Scientist: The target is the bacterial UPF0235 protein RAS2_25690: MSASTPNPFSRCCLPTPQGVEIKVKVVPGASRSQIAGALGDALKVQVTAPPEKGKANEAVIALLAAKFQLPRSDISLIAGATSPRKTFLVRGISLEVIVSALASS

The starting antibody Fv, numbered sequentially along each chain, is: VH: QVQLVQSGAEVKKPGSSVKVSCKASGGTSNSYIISWVRQAPGQGLEYLGWIETYEGIKKYNEKFKGRVTITADKSTSTAYMELSSLRSEDTAVYYCARHDYYRPGGGPYGEYWGQGTMVTVSS VL: DVVMTQSPLSLPVTLGQPASISCRSSQSLVDENGYYELYWFQQRPGQSPRRLIYKVSNLDSGVPDRFSGSGSGTDFTLKISRVEAEDVGVYYCMQLDPDPYTFGQGTKLEIK

Folding the sequences together gives this model.
Amino acid sequence: MSASTPNPFSRCCLPTPQGVEIKVKVVPGASRSQIAGALGDALKVQVTAPPEKGKANEAVIALLAAKFQLPRSDISLIAGATSPRKTFLVRGISLEVIVSALASS
Amino acid sequence: QVQLVQSGAEVKKPGSSVKVSCKASGGTSNSYIISWVRQAPGQGLEYLGWIETYEGIKKYNEKFKGRVTITADKSTSTAYMELSSLRSEDTAVYYCARHDYYRPGGGPYGEYWGQGTMVTVSS
Amino acid sequence: DVVMTQSPLSLPVTLGQPASISCRSSQSLVDENGYYELYWFQQRPGQSPRRLIYKVSNLDSGVPDRFSGSGSGTDFTLKISRVEAEDVGVYYCMQLDPDPYTFGQGTKLEIK
């Protein structure tokens, strides 16, 4: 295996030819929106938006888009629409860039 | 400019294995996908699998699972595809293709192909 | 696996005339955000494949604007507005979602 000392953020990610899948644990209704770090194999993401009618999902997409400097259309929810544990596909940047961006605060 | 150079043509006997190399040069990214595709004589293209070079994550077409092994050595920027238990039906040109997650200079991602490696399986 | 069906399989064209190649998938290729992972490749005689169009309708870098792609759902089309001698080769559609990735059978374009 190539990763001898894996970055904790890389465990949240699965690179694929379509893009990088990021596992996210979403906390809706938080006091502020932020990427709160790695939580096991998921990225903990807090959003102020409520959980209903996809509002939390859209808020996570907006936050990730801002973090990675991507248009929102390059980020899509691919699993867990009604679950706090979700998977988002991020297109247009590599695993290396994603991990570097997440590691910088 | 990214270039992919593959190893030379091979003639193999049924039941043996072949390992084709694909060396990438000219790029700056350490994280990209190498896919393997084959084309039997007079036939279309068939996908074998892929590997992501930063973490070594890979996926195989189920049709070839158990016979195909895809690896990468990022210190030499070289990917490998090994196909075992060769049959005459495996006679084909084998291509590697590189998929960058973005294209330097424009577009959502770059795509580059090796020149192909003819593998002939004959008794 | 998703089956990609092209027609015609052989396409003789008079130089300077338009050409149209159809590709149909066995299931809808649209993702939940309205995007498609549908690609077109060209393989000139004796050469490796080359991507022409990504995500249905976007021309790759260096591809002449006489090429265009369109379609949605299960039906996709590659058009060449005026065929040139350099366009001789085999054209493949490909889907990249879901796995495994699959290609159409190819359409051989020839100059009459």
């Amino acid at each position: 295996m190539s990763a001898s000392t894996p970055n904790p953020f890389s465990r949240c990610c699965l690179p694929t030819p379509q893009g990088v899948e990021i596992k996210v644990k979403v906390v809706p209704g938080a006091s502020r929106s932020q990427i709160a770090g790695a939580l096991g194999d998921a990225l903990k993401v807090q959003v102020t938006a409520p959980p209903e009618k996809g509002k939390a999902n859209e808020a996570v997409i907006a936050l990730l888009a801002a973090k990675f400097q991507l248009p929102r259309s390059d980020i899509s929810l691919i699993a867990g629409a009604t679950s706090p544990r979700k998977t988002f596909l991020v297109r247009g940047i590599s695993l290396e860039v994603i991990v570097s961006a997440l590691a910088s605060s | 400019q990214v270039q992919l150079v593959q190893s030379g043509a091979e003639v193999k006997k049924p039941g043996s294995s072949v390992k084709v190399s694909c060396k990438a040069s000219g790029g700056t990214s350490n994280s990209y996908i190498i896919s393997w595709v084959r084309q039997a004589p007079g036939q279309g293209l068939e996908y074998l699998g892929w590997i992501e070079t930063y973490e070594g994550i890979k996926k195989y077409n189920e049709k070839f699972k158990g016979r195909v092994t895809i690896t990468a050595d990022k210190s030499t920027s070289t990917a490998y595809m090994e196909l075992s238990s060769l049959r005459s039906e495996d006679t084909a040109v084998y291509y590697c293709a590189r998929h960058d997650y973005y294209r330097p200079g424009g577009g959502p991602y770059g795509e580059y192909w090796g020149q192909g490696t003819m593998v002939t399986v004959s008794s | 696996d998703v089956v990609m069906t092209q027609s015609p399989l052989s396409l003789p064209v008079t130089l300077g005339q338009p050409a149209s190649i159809s590709c149909r998938s066995s299931q809808s290729l649209v993702d939940e955000n309205g995007y498609y992972e549908l690609y077109w490749f060209q393989q000139r005689p004796g050469q490796s494949p080359r991507r022409l169009i990504y995500k249905v309708s976007n021309l790759d870098s260096g591809v002449p604007d006489r090429f265009s792609g369109s379609g949605s759902g299960t039906d996709f089309t590659l058009k060449i507005s005026r065929v040139e001698a350099e366009d001789v080769g085999v054209y493949y559609c490909m889907q990249l979602d879901p796995d495994p990735y699959t290609f159409g059978q190819g359409t051989k374009l020839e100059i009459k």

Colleague: Every structure and outcome here is predicted; none is measured.

Scientist: Is heavy Y54H + light D31E + light Y35K + light Y101I likely to harm binding?

Colleague: Yes, it is predicted to be harmful. Neither the starting design nor this mutant can be placed reliably on the target, so contacts cannot explain why. The starting design remains the parent, the design on which the next mutant is built.

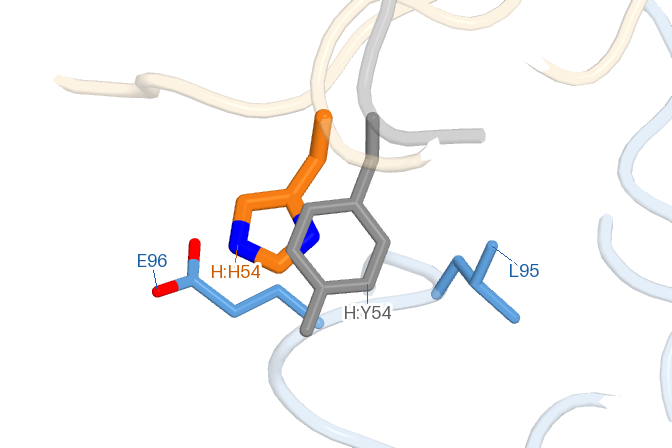
Heavy Y54H is shown with the old side chain gray, the new one orange, and target L95 and E96 blue. Throughout, dashed lines are the polar contacts of just the one model drawn; the text goes by what most predictions agree on, which may be fewer bonds.

Scientist: Weaker or stronger with heavy E55Y + light Y101M?

Colleague: Weaker, by prediction. CDR-H2 trades an acid for an aromatic ring, while CDR-L3 trades a ring for a flexible chain. The binding position is still uncertain, leaving no contacts to compare.

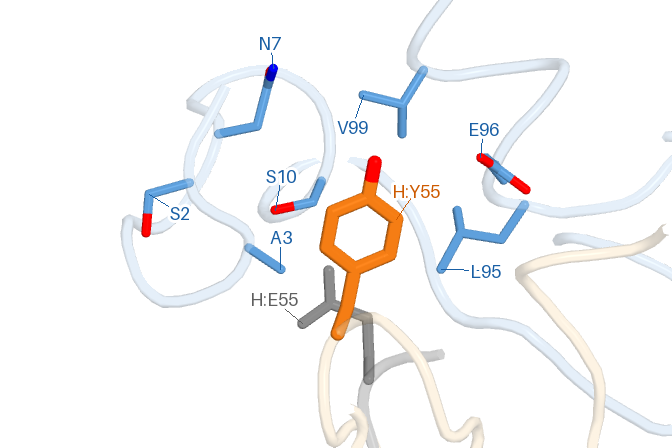
Heavy E55Y is shown with target residues including S10, L95 and E96.

Scientist: If heavy I33V + light D97G were the only difference from the parent, would binding stay the same?

Colleague: No, predicted binding rises greatly, and this becomes the parent. A well-defined complex now appears, with heavy V33 in CDR-H1 resting against target P17 and light G97 in CDR-L3 making no lasting contact. A smaller side chain may fit the proline better, or removing the acid may help CDR-L3 settle, but their contributions cannot be separated.

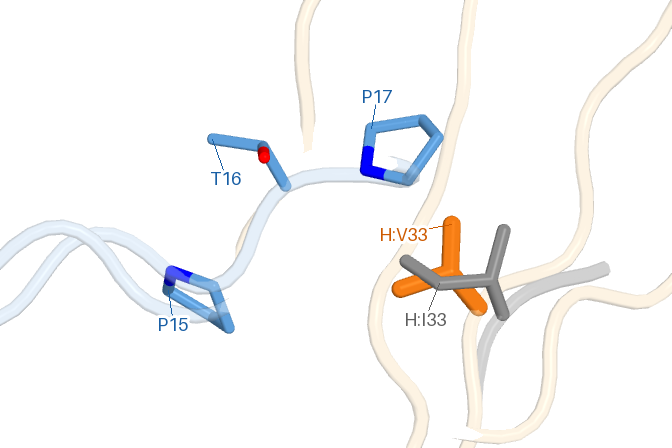
Heavy I33V is shown with target P15, T16 and P17.

Scientist: What does light N33L + light Y39L do to the interaction?

Colleague: Nothing notable is predicted, so the parent stays. In CDR-L1, light N33 only skims target L77, I78, A79 and A81, whereas leucine settles against L77 and A79. Light L39 loses the tyrosine's faint contacts with target Q18 and R91. The gain and loss may cancel, or both may be minor.

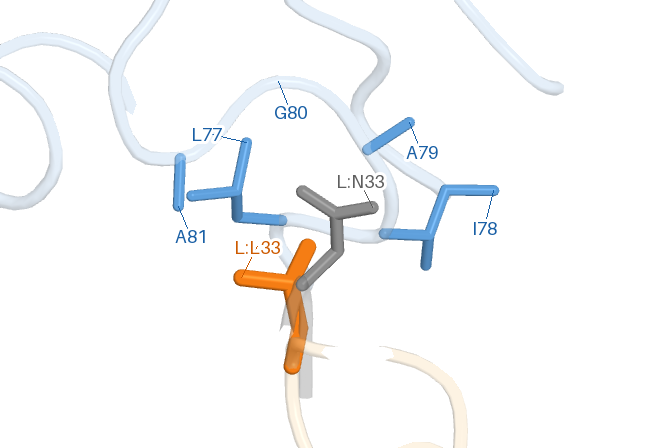
Light N33L is shown with target L77 through A81.

Scientist: Will heavy I57V + heavy K58Y + light N33Y + light E37T let the binder engage more strongly?

Colleague: No, less strongly in the prediction. Light E37 in CDR-L1 lies against target Q18 and forms a salt bridge with R91; neutral threonine loses the bridge and only grazes Q18. That is a plausible cost, though heavy W50 also leaves target L14. Heavy V57 still meets target P15, and heavy position 58 stays out of contact. Light Y33 against target L77 and a new hydrogen bond from heavy Y109 to target R91 apparently do not compensate.

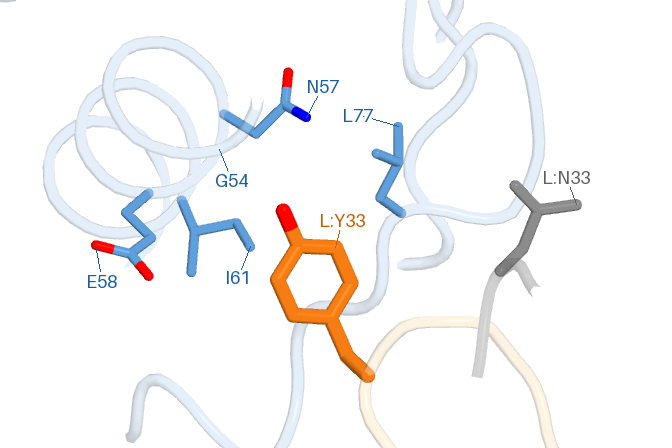
Light N33Y is shown near target N57, E58, I61 and L77, with the old binder laid onto the new pose.

Scientist: Is heavy V33M + heavy K58Y likely to be harmful?

Colleague: Yes, predicted binding falls sharply, and the complex becomes uncertain. Heavy V33 sits against target P17, while heavy K58 has no regular partner. Methionine may be too long for the space beside the proline, although heavy K58Y appears in the previous weaker mutant too and cannot be cleared.

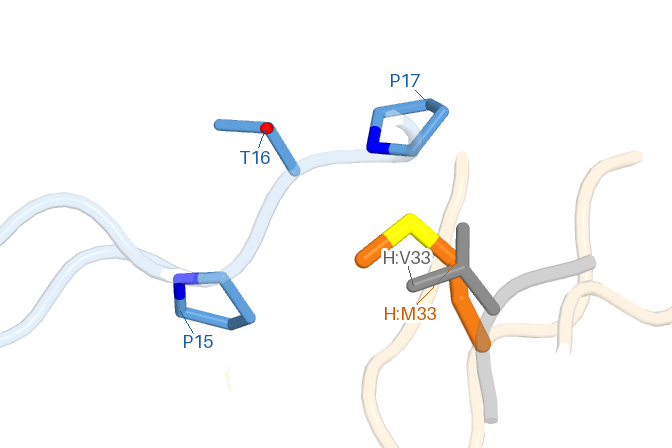
Heavy V33M is shown with target P15, T16 and P17.

Scientist: Is the binder weaker or stronger with heavy Y54S + heavy Y102N?

Colleague: It is predicted to be weaker. The ring of heavy Y54 in CDR-H2 covers target L95 and E96, whereas serine hardly reaches E96. Heavy position 102 in CDR-H3 brushes target G92 either way. Losing a broad surface against the target helix seems the likelier cause.

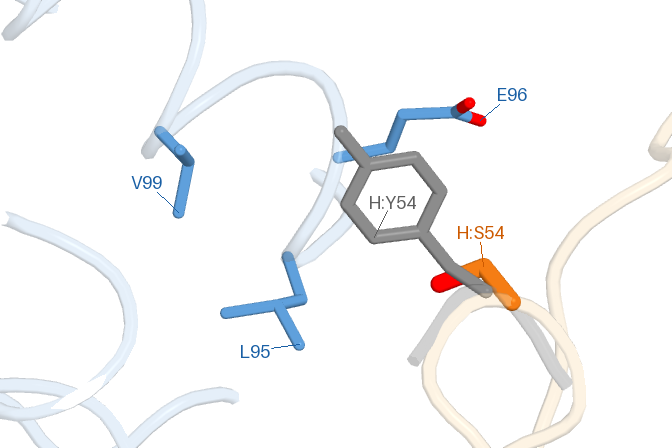
Heavy Y54S is shown with target L95, E96 and V99.

Scientist: With only heavy S31D + heavy Y54L changed, would binding remain the same?

Colleague: No, it is expected to drop greatly, with no dependable placement. Heavy S31 in CDR-H1 lies at the edge of target S94, L95 and E96, so aspartate might repel that glutamate. Leucine at heavy 54 is hydrophobic but lacks the flat ring that rests on target L95 and E96. Either could contribute.

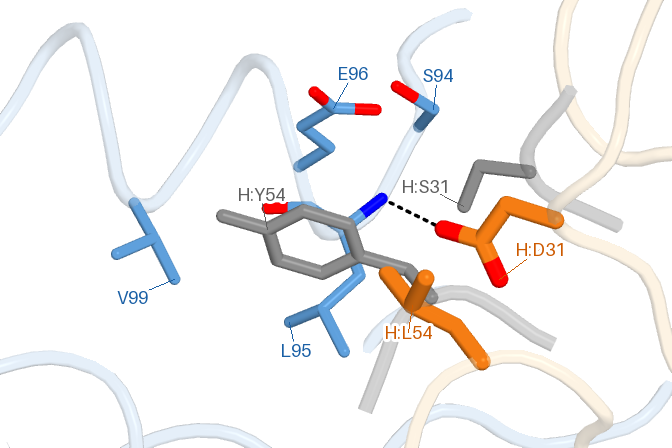
Heavy S31D + heavy Y54L is shown with target S94, L95, E96 and V99.

Scientist: Tell me what heavy Y101I + heavy Y109Q does to the interaction.

Colleague: It greatly loosens the modelled interaction, leaving no clear binding position. Heavy Y101 in CDR-H3 hydrogen-bonds to the target T16 backbone, nestles against G19, V20, I93 and S94, and pairs backbone to backbone with G92. Isoleucine has neither its hydroxyl nor its reach. Heavy Y109 merely grazes target R91, so heavy Y101I is the main suspect.

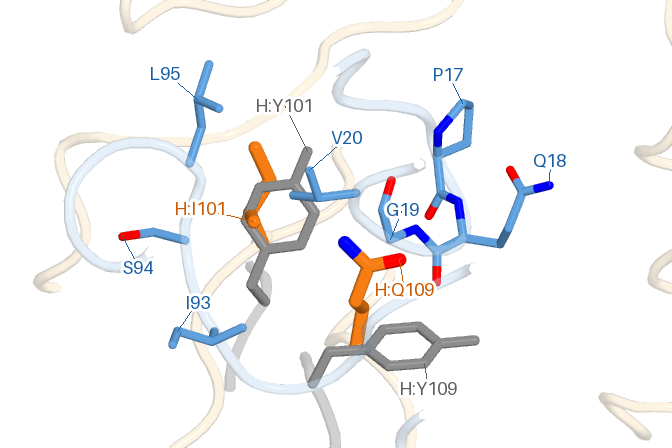
Heavy Y101I + heavy Y109Q is shown with target P17 through V20 and I93 through L95.

Scientist: Will heavy K59W + heavy H99V give a stronger hold?

Colleague: No, a weaker one is predicted. Heavy position 59 makes no lasting contact with either side chain, and heavy 99 in CDR-H3 keeps touching target P17. Elsewhere, heavy W50 loses target L14 and light E37 loses target Q18, while heavy S31 gains a hold on target E96 and heavy V33 on target T16. These mixed changes offer no clear explanation.

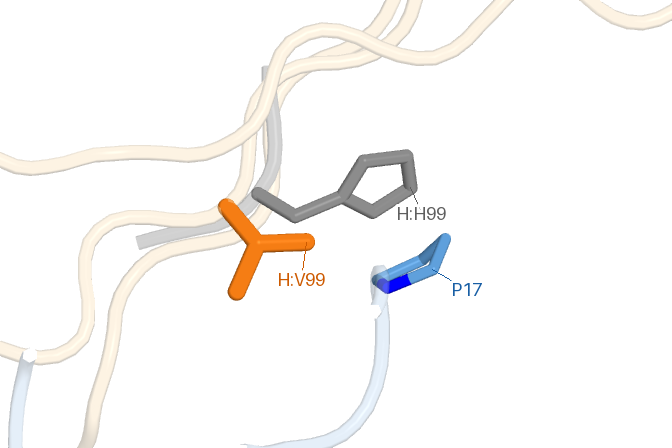
Heavy H99V is shown with target P17.

Scientist: Is heavy W50G + heavy Y102M + light E37D + light Y101T likely to hurt?

Colleague: Yes, severely, according to the prediction, and no reliable complex remains. Heavy W50 in CDR-H2 spans target L14 through P17, and light Y101 also presses on that P17. Glycine and threonine would remove much of this cover. The shorter aspartate may strain the bridge to target R91, while heavy Y102 has only a faint contact with target G92 to lose. No single substitution can take the blame.

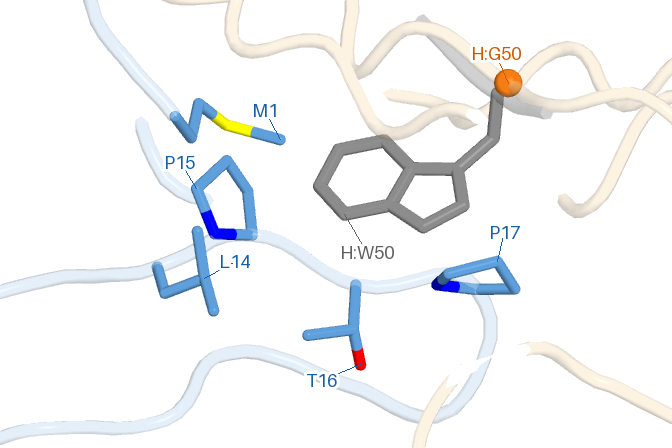
Heavy W50G is shown near target L14 through P17, with the mutant laid onto the parent's pose.

Scientist: Weaker or stronger with heavy V33I + heavy I57T + light V30D + light G97D?

Colleague: Weaker, as modelled. This undoes both inherited substitutions, and the binder shifts. Heavy I33 meets target T16 and P17, light D97 brushes target Q18, heavy T57 keeps target P15, and light 30 stays clear. Despite gains by heavy S31 and light Y35, heavy W50, H99 and Y101 lose target L14, P17 and V20, respectively. The parent's smaller residues may let this target segment seat better.

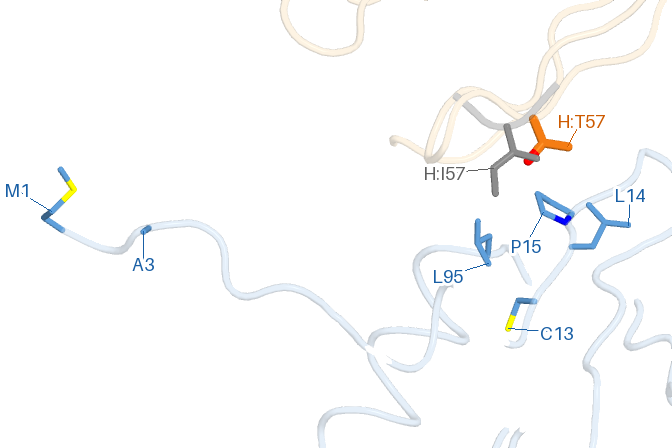
Heavy I57T is shown with target residues including L14, P15 and L95.

Scientist: If heavy N30S + heavy I57T were the only difference, would binding stay the same?

Colleague: Yes, it is predicted to stay about level, and the parent is kept. Heavy S30 in CDR-H1 hydrogen-bonds to target E96, which asparagine scarcely reaches. Threonine, branched like isoleucine, still rests on target P15, while heavy W50 loses target L14. This suggests that neither heavy I57T nor that lost contact alone explains the earlier declines.

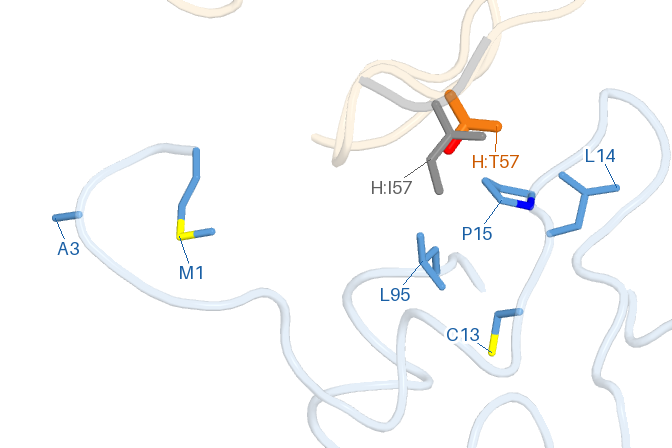
Heavy I57T is shown near target C13, L14, P15 and L95.

Scientist: What does heavy Y102F + light L96W do to the interaction?

Colleague: It is predicted to loosen it. Light L96 in CDR-L3 lies against target Q18 and hydrogen-bonds to it through its own backbone. Tryptophan adds contact with target P17, but that bond disappears, as does light E37's contact with target Q18. Its bulk may disturb the fit there. Heavy F102 still brushes target G92, though the missing hydroxyl could also matter.

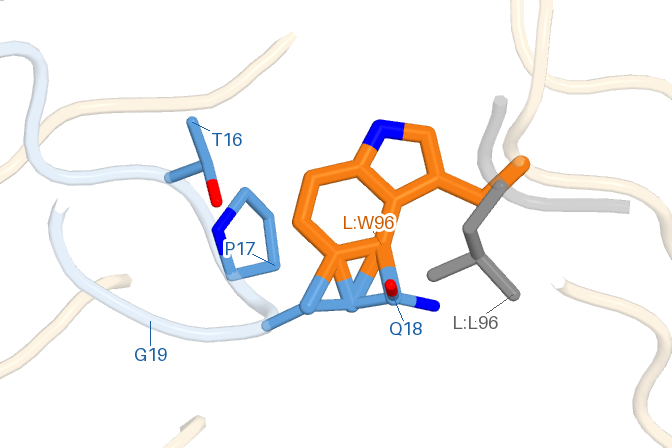
Light L96W is shown with target T16 through G19.

Scientist: Will heavy E55Y + heavy I57V + heavy P104R + heavy G105R let it engage more strongly?

Colleague: Yes, more strongly by prediction, and this becomes the parent. Heavy E55 lies against target S10 and L95; tyrosine covers L95 and E96, while heavy Y54 gives up target L95. Heavy V57 keeps target P15, and heavy 104 and 105 in CDR-H3 make no lasting contact before or after. An uncharged ring plausibly suits a leucine beside a glutamate. However, heavy E55Y also appears in a weaker mutant of the starting design, so any benefit may depend on context.

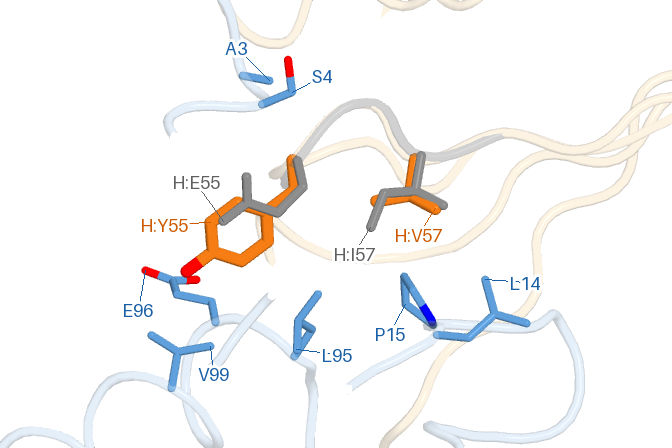
Heavy E55Y + heavy I57V is shown near target L14, P15, L95, E96 and V99.

Scientist: Is heavy Y55P + light D31N likely to harm binding?

Colleague: Yes, a large loss is predicted, and the placement becomes unreliable. Proline removes the ring from target L95 and E96 and restricts the backbone, possibly distorting CDR-H2. Light D31 in CDR-L1 only skims target I78, making it the less obvious cause.

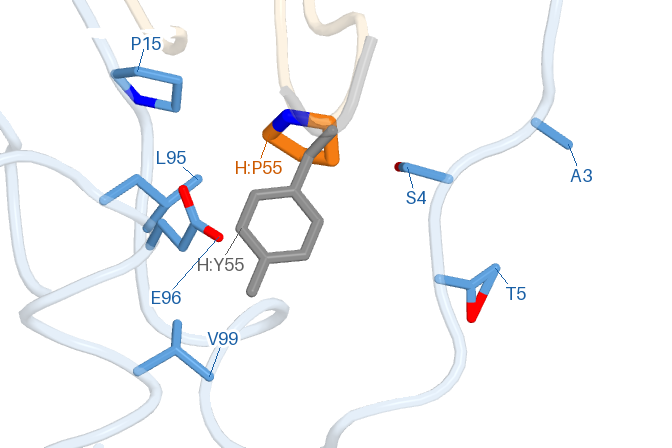
Heavy Y55P is shown with target residues including P15, L95, E96 and V99.

Scientist: Weaker or stronger with heavy W50I + heavy Y109S?

Colleague: Stronger in the prediction, so this is the new parent. Heavy I50 gives up target L14 but keeps P15, T16 and P17, supplying hydrophobic surface that glycine cannot. In the outgoing parent, heavy Y109 hydrogen-bonds to target D74 and lies against R91 and G92; serine instead bonds to the P17 backbone.

Heavy V33 moves from target P17 to P15, heavy E52 gains target L95, and heavy Y55 gains target S10. The backbone bonds from heavy Y101 to target G92 and light L96 to target Q18 are lost. Smaller side chains may allow a better overall fit, but the credit belongs to the pair.

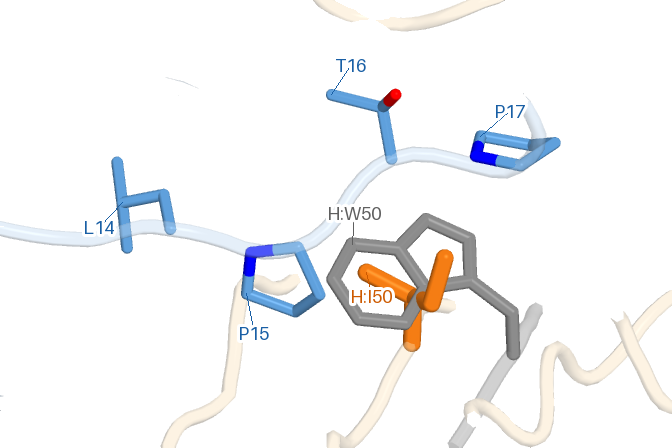
Heavy W50I is shown with target L14 through P17.

Scientist: With heavy E52I + heavy P108L as the only difference, would binding remain the same?

Colleague: No, computed binding falls steeply, with no trustworthy complex. Heavy E52 in CDR-H2 rests against target P15 and L95, where branched isoleucine may fit poorly despite being hydrophobic. Heavy P108 has no regular target contact but may hold CDR-H3 in shape.

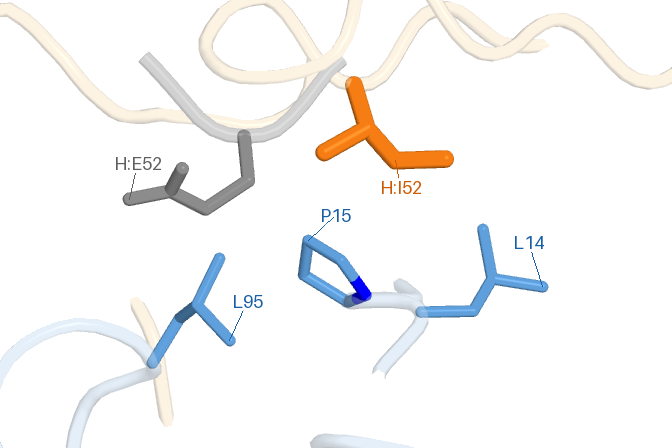
Heavy E52I is shown with target L14, P15 and L95.

Scientist: Which design comes out best overall?

Colleague: The current parent, predicted to bind far better than the start. It carries heavy I33V + W50I + E55Y + I57V + P104R + G105R + Y109S, together with light D97G.

Its sequence is: VH: QVQLVQSGAEVKKPGSSVKVSCKASGGTSNSYVISWVRQAPGQGLEYLGIIETYYGVKKYNEKFKGRVTITADKSTSTAYMELSSLRSEDTAVYYCARHDYYRRRGGPSGEYWGQGTMVTVSS VL: DVVMTQSPLSLPVTLGQPASISCRSSQSLVDENGYYELYWFQQRPGQSPRRLIYKVSNLDSGVPDRFSGSGSGTDFTLKISRVEAEDVGVYYCMQLGPDPYTFGQGTKLEIK

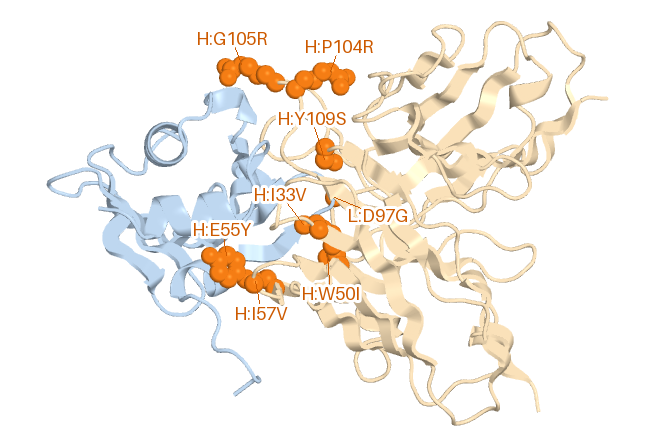
The whole final complex is shown with the target pale blue, the binder pale orange, and side chains that differ from the start as orange spheres.

Scientist: What does this target want from a binder?

Colleague: The predictions favor a snug, largely hydrophobic cradle for target L14 through P17. Compact heavy V33, I50 and V57 line it, while heavy H99, light L96 and light Y101 surround target P17. Hydroxyl-bearing residues suit the nearby backbone: heavy Y101 bonds to target T16 and G19, and heavy S109 to target P17.

They also favor aromatic rings at heavy 54, 55 and 102 against the target's S94 to V99 stretch, and glutamate at heavy 52 against target P15 and L95. Light E37 supplies a negative partner for target R91, while light E32 lies along target L77 to A81 and bonds to the G80 backbone.

Because the substitutions come in groups, the cautions are inferences. The predictions argue against extra bulk at heavy 33 or light 96, glycine at heavy 50, proline at heavy 55, an added acid near target E96, and giving up heavy Y54, heavy Y101, light Y101 or the salt bridge to target R91.